The starting design is a nanobody (VHH) that sits against a largely helical face of its target, a colicin/pyocin immunity protein from Micromonosporaceae. All structures and outcomes described here are computed predictions, and none has been measured.

Target sequence: MDVGDDTKGRALELVRLLRDPRLPDSETDSLLVELVRITRCPHVSDLMFFRDPSLSDQEVVEQALSYRPFT

Starting nanobody: QVQLVESGGGLVQAGGSLRLSCAASGYSISSYYMGWYRQAPGKERELVAGILSSGSITYYADSVKGRFTISRDNAKNTVYLQMNSLKPEDTAVYYCAAIDARNYNNRYWGQGTQVTVSS

Co-folded model of the target and the binder:
């Protein structure tokens, strides 16, 4: 099981799972909740799905982990 | 080819409501993520609301949470934006977009519908 220092690795795994169009609907909500929790970024679904041009999986993770709500 | 046609815009007084529709043709929207974006004069286009292909996950910009609701009706090939408690700052051209779930750079835009909220 990953330790806290592997948060980037877990976030990347979650992004890849959430971006797979075959992901069952029953799994989507819990995976997204976990991704928001570990990145502390409430806008991660925008980063994953709605940015133009699209972001790579790694760019999504890096931007989500850099999120600063009051800075 | 996928074509998106927005409707339902217009002039409305502050505090009022409008319901935008985005009718798609050429493809079923069931395999597309759908978004509503808006662009006010002198500003960049911004995401207002998004909905994944199944409808299970929605996203809203902070400025519209609690006031706007996105929904989709895959049987009618249509996406909606219910806009309540409208404010003058909601004035913009509203665009519907379809984003290919398998390639997020494949996206299609409607022509836009003007929403003007008067004080």

Residues are numbered sequentially along each chain, not by an antibody scheme. The nanobody gathers Y33, L47, L52 and I99 around the target's aromatic pair, F49 and F50, while its Y37 and R107 hydrogen-bond to the target backbone there. On one side, CDR2 lays I57 against target T28, D29 and L32, and Y59 against target H43 and D46. On the other, CDR3 reaches target R19 and S54 with Y104 and N105. Each trial mutates the nanobody, starting from the best design so far, and is compared with that design.

I99 in CDR3 rests on target F50. What does I99F do?

It is predicted to impair binding, and the model finds no reliable placement for the nanobody. Aromatic rings can stack, but this spot may lack room for one. I99 stays.

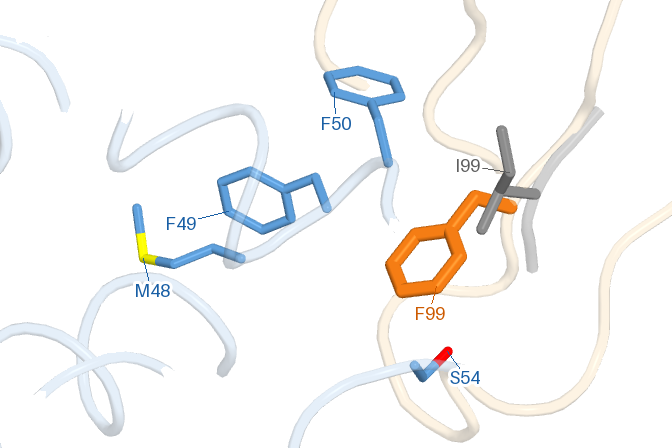
I99F near target F49 and F50, with the old side chain in gray, the new one in orange and target residues in blue. The close-ups each come from a single predicted structure, whose polar contacts are dashed; the text goes by what most predictions agree on, which may be fewer bonds.

R107 in CDR3 hydrogen-bonds to the backbone of target F50 and R51 and lies against target D52. How does R107Q fare?

It ranks worse, with an uncertain binding mode. Glutamine is shorter and neutral, so it probably cannot match arginine's reach to the backbone or its attraction to the aspartate.

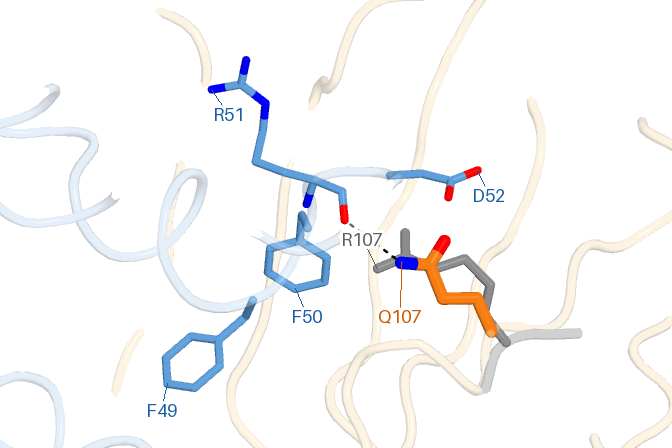
R107Q beside target F49, F50, R51 and D52.

The nanobody's S54, in CDR2, only grazes target D25. What follows from S54R?

The ranking is about the same, so serine stays. Arginine forms a salt bridge with target D25 and a hydrogen bond to the backbone of target L23. The cost of ordering a long side chain and stripping away its water may cancel those gains.

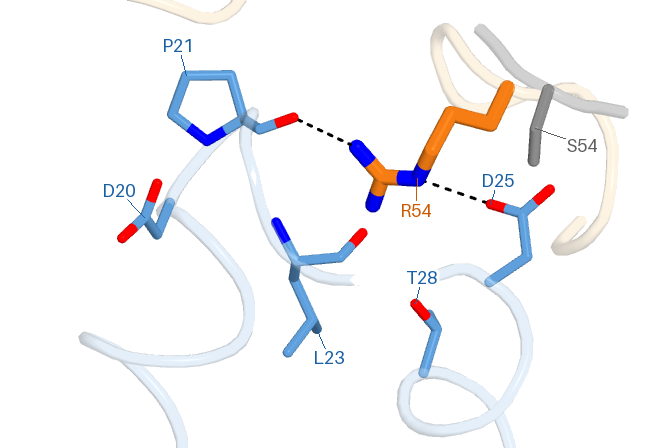
Nanobody S54R with target P21, L23, D25 and T28.

Y33 in CDR1 lies against target F49 and F50. What is the effect of Y33H?

Predicted binding is essentially unchanged, and the mutation is not adopted. Histidine touches both phenylalanines, suggesting that a smaller ring can do the same job. CDR3 loses some hydrogen bonds to the target backbone, while its Y104 gains one to the side chain of target R19 and a contact with target S54.

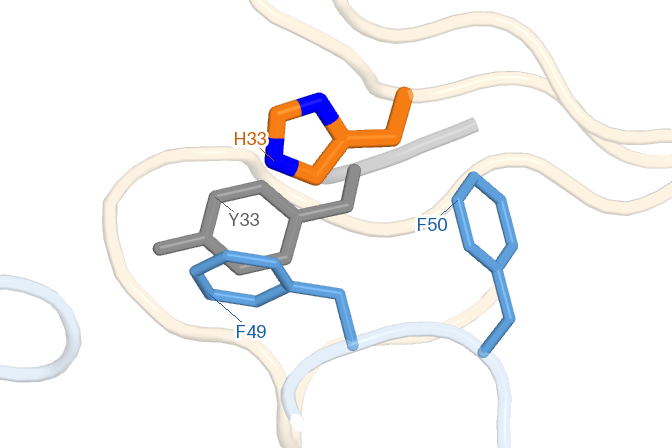
Y33H next to target F49 and F50.

What if R107L puts a hydrophobic side chain where arginine meets target D52 and the backbone of F50 and R51?

The modelled interaction gets weaker, and no dependable pose emerges. Leucine's side chain offers neither hydrogen bonds nor charge, both of which this polar site seems to favor. R107 is retained.

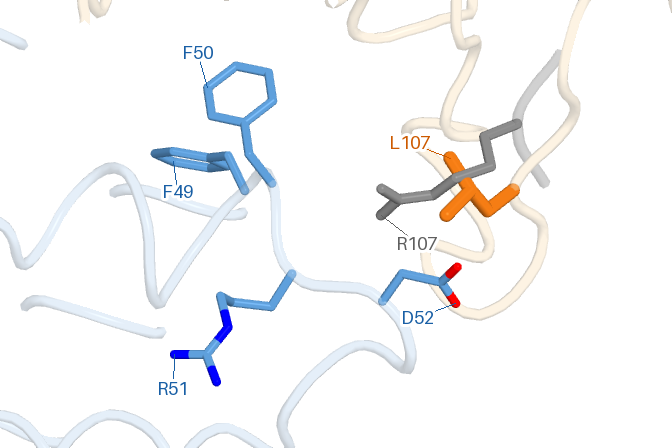
R107L beside target F49, F50, R51 and D52.

A101 in CDR3 makes only a glancing contact with target P21. How does A101M compare?

It ranks about level, so alanine remains. Methionine does settle against the proline, but this extra packing at the rim appears to be worth little.

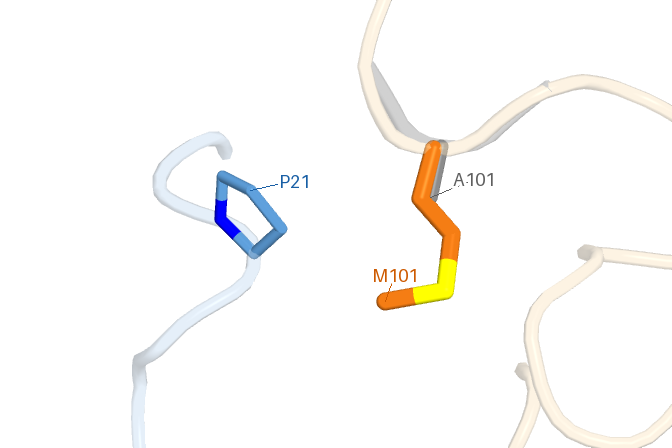
A101M next to target P21.

Y104 in CDR3 contacts target R19 and F49 and hydrogen-bonds to the R19 backbone. What happens with Y104L?

The modelled interaction gets stronger, making this the best design so far. Leucine keeps the contact with target F49 and gives up those with R19. The contacts alone do not explain the gain, though leucine may fit more easily beside the phenylalanine.

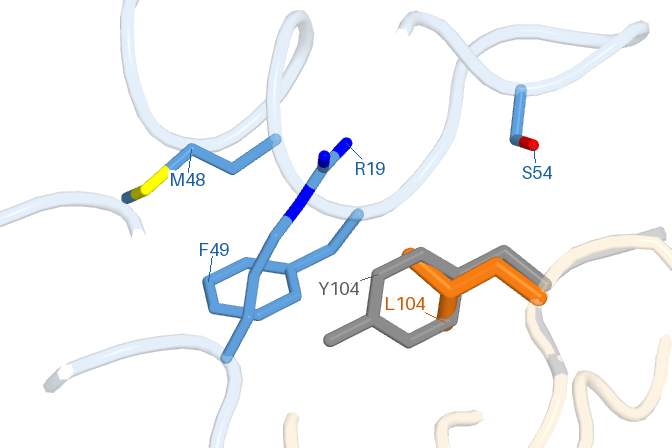
Y104L among target R19, M48, F49 and S54.

The nanobody's L104 now leans on target F49. What does L104V bring?

This design is less likely to bind, by the model, and its placement is unclear. Valine is also hydrophobic, but it is shorter and branches nearer the backbone, so it may fall short of the ring. Leucine stays.

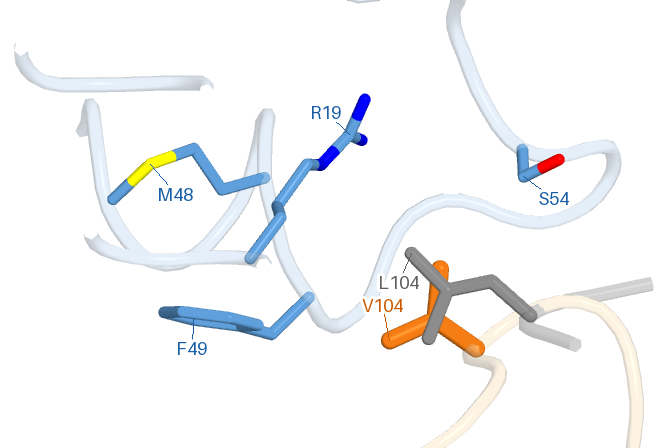
L104V among target R19, M48, F49 and S54.

The nanobody's R107 still engages target D52 and the neighboring backbone. How does an aromatic replacement, R107Y, perform?

It ranks far worse and yields no trustworthy pose. Tyrosine can donate a hydrogen bond, but its rigid, neutral ring is probably a poor substitute for a flexible cation. Together with glutamine and leucine, it points to a preference for arginine's charge and reach.

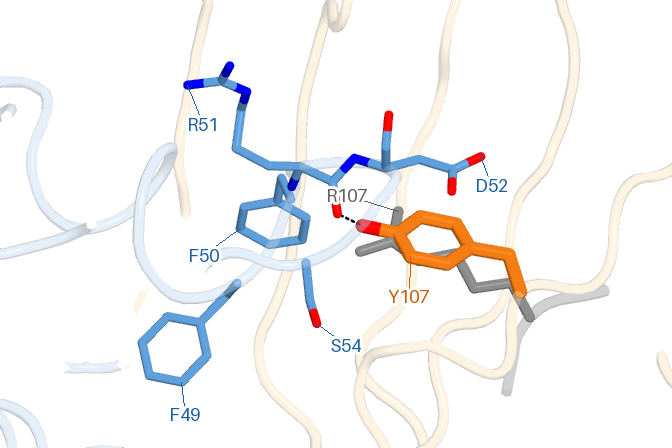
R107Y with target F50, R51, D52 and S54.

In CDR3, A101 brushes target R19 and P21, while N105 hydrogen-bonds to the side chain and backbone of target S54. What comes of combining A101W and N105L?

The pair is computed to be unfavorable and is dropped, with no clear pose to inspect. Leucine cannot make asparagine's side-chain hydrogen bonds, and tryptophan may crowd the rim, but the two effects cannot be separated.

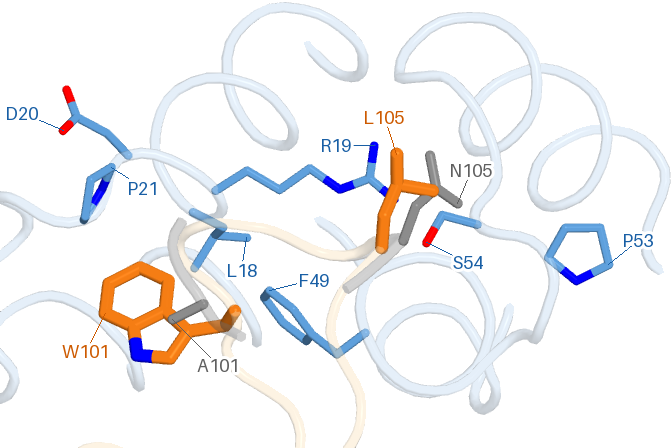
A101W and N105L with target R19, P21, F49 and S54.

In the best design so far, the nanobody's S54 touches target D25 and hydrogen-bonds to it. What does S54G do?

It is predicted to improve binding and is carried forward with Y104L. Glycine hardly contacts target D25, while elsewhere framework R45 gains a salt bridge with target D52. Since arginine's added bonds at position 54 brought no benefit, backbone freedom may matter more here, perhaps letting the nanobody settle differently.

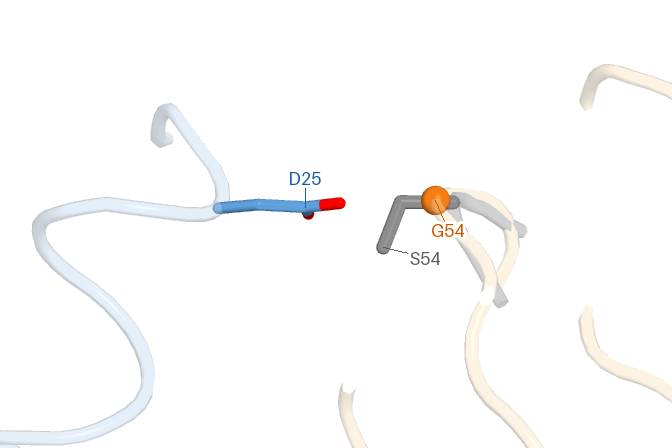
Nanobody S54G beside target D25.

In CDR2, G50 is just within reach of target F50, and S56 skims target D25. How do G50T and S56R fare together?

The modelled interaction gets much weaker, and the nanobody has no well-defined position. Threonine may crowd the target's phenylalanine where glycine leaves space, although the arginine could also be responsible. Neither is kept.

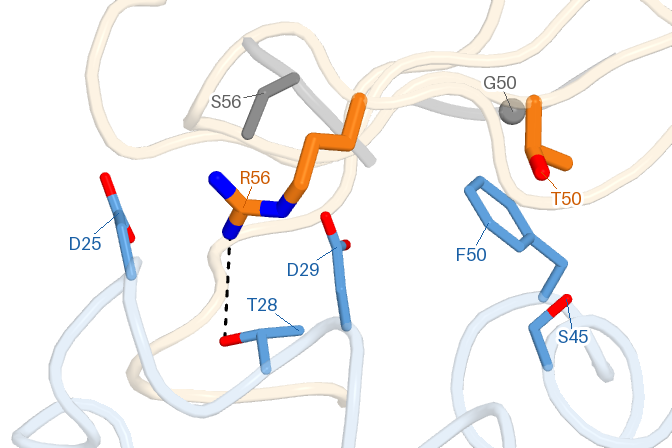
G50T and S56R with target D25, T28, D29, S45 and F50.

In CDR3, R102 lies against target P21, and L104 now rests on target R19. What is the result of R102K with the reversion L104Y?

The design ranks far worse. Lysine makes no consistent contact, tyrosine touches target R19, F49 and S54, and the salt bridge from nanobody R45 to target D52 disappears. This agrees with the earlier preference for leucine at 104, but losing the proline contact may also contribute.

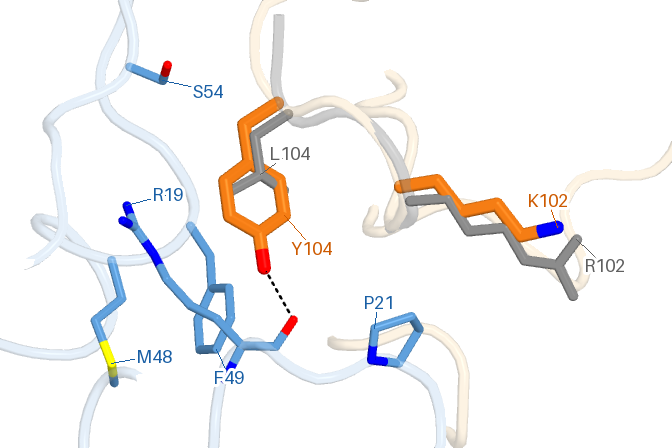
R102K and L104Y with target R19, P21, F49 and S54.

The nanobody's I99 contacts target F50, and its L104 contacts target R19. What happens with I99Y plus L104E?

Binding becomes much less likely, by the model, and no pose is convincing. Glutamate could in principle pair with the arginine, but it also brings charge close to target F49. Tyrosine may be too bulky at 99, as suspected for phenylalanine. Either or both could account for the loss.

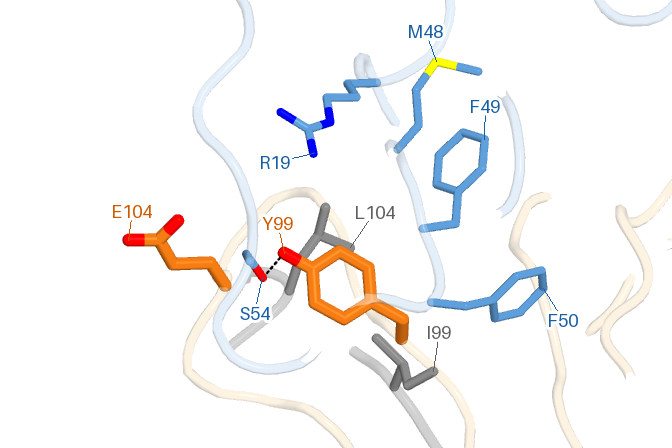
I99Y and L104E with target R19, M48, F49 and F50.

The nanobody's G50 has only a faint contact with target F50. What does G50Q do on its own?

It is computed to be strongly unfavorable. The nanobody takes a different pose, in which glutamine hydrogen-bonds to target S45. The original arrangement probably has no room for this side chain, which would also fit the trial containing G50T. Glycine stays.

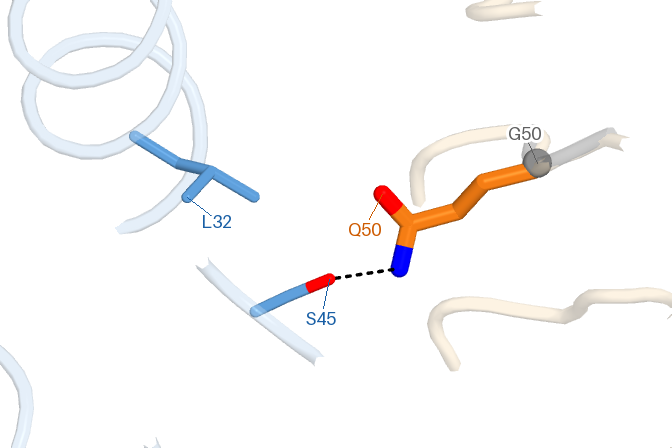
G50Q near target L32 and S45, with the old binder laid onto the new pose.

Y59 in CDR2 hydrogen-bonds to target H43 and lies across H43, S45 and D46. How does Y59L compare?

It ranks worse and is set aside. Leucine touches target S45 and F50, but the hydrogen bond is gone. Nanobody D62 also loses its hydrogen bond to target H43, and nanobody R45 its salt bridge, although nanobody S56 gains a bond to target D25. Tyrosine's ring and hydroxyl seem better suited to this polar patch.

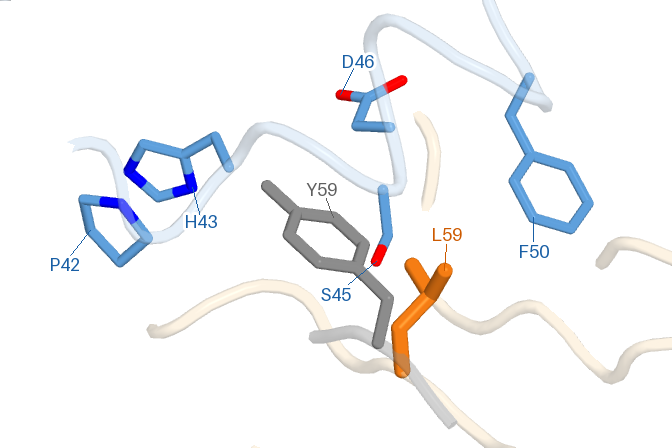
Y59L with target H43, S45, D46 and F50.

I57 in CDR2 sits against target T28 and D29. What is the effect of its isomer, in I57L?

The swap is predicted to impair binding, so isoleucine remains. Leucine contacts target L32 instead, and nanobody Y33 loses its packing against target F50. With size unchanged, the branching pattern is the likely cause.

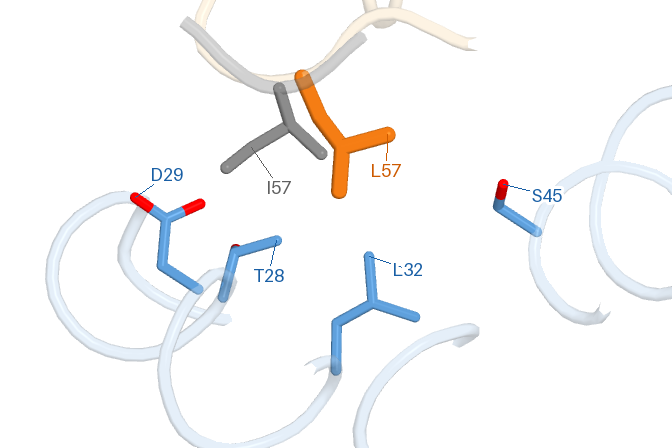
I57L beside target T28, D29, L32 and S45.

The nanobody's Y33 touches target F49 and F50, and its R102 touches target P21. What do Y33H and R102Y do together?

The design ranks better, and both mutations are kept. Each new side chain retains its predecessor's partners, and nanobody S56 gains a hydrogen bond to target D25. Aromatic rings often pack well on proline, and Y33H alone was neutral, so R102Y is a plausible source of the gain. That earlier trial used a different background, however, so the credit remains uncertain.

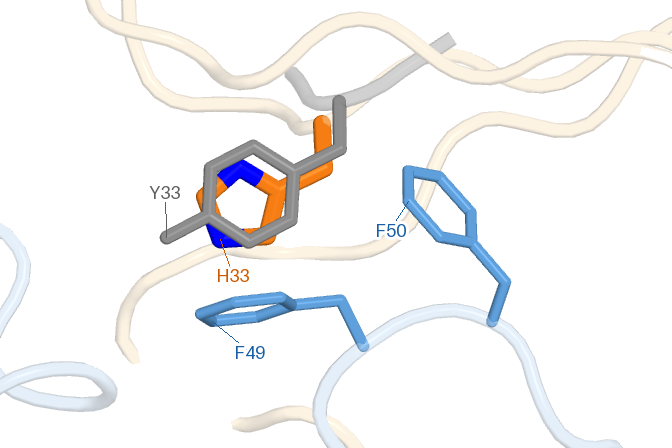
Y33H beside target F49 and F50.

The best design overall carries Y33H, S54G, R102Y and Y104L. It ranks far better than the starting nanobody, and its interface is predicted with confidence.

Final nanobody: QVQLVESGGGLVQAGGSLRLSCAASGYSISSYHMGWYRQAPGKERELVAGILSGGSITYYADSVKGRFTISRDNAKNTVYLQMNSLKPEDTAVYYCAAIDAYNLNNRYWGQGTQVTVSS

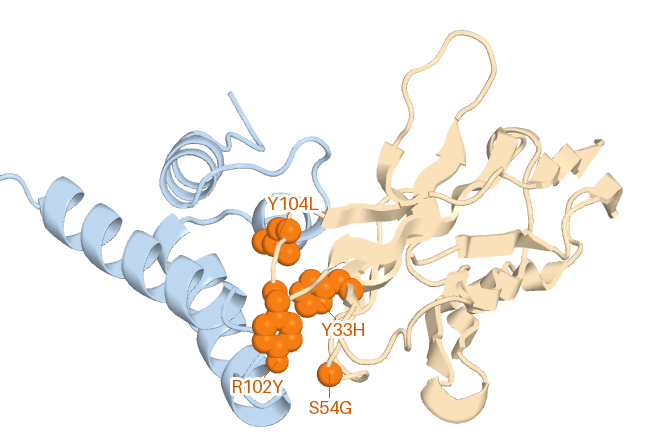
The whole final complex, with the target in pale blue, the nanobody in pale orange and side chains that differ from the start as orange spheres.

The predictions favor a binder that encloses target F49 and F50 without crowding them. On the nanobody, that means a histidine or tyrosine ring at 33, aliphatic packing from L47, L52 and I99, and glycine at 50. Around this core, shape appears to matter: leucine is preferred to tyrosine or valine at 104, and isoleucine to leucine at 57. Glycine is favored at 54, and tyrosine at 102 fits against target P21 in the best combination.

Polar contacts frame the core. The model favors nanobody R107 against target D52 and the adjacent backbone, and nanobody Y59 against target H43. The nanobody's Y37, R45, S56 and N105 add bonds to the target's F50 backbone, D52, D25 and S54, respectively, though none was tested alone. The predictions argue against aromatic bulk at nanobody position 99, added bulk at 50, neutral replacements at 107 and trading tyrosine for leucine at 59. They also give little reason to lengthen side chains at 54 or 101 simply to gain contacts.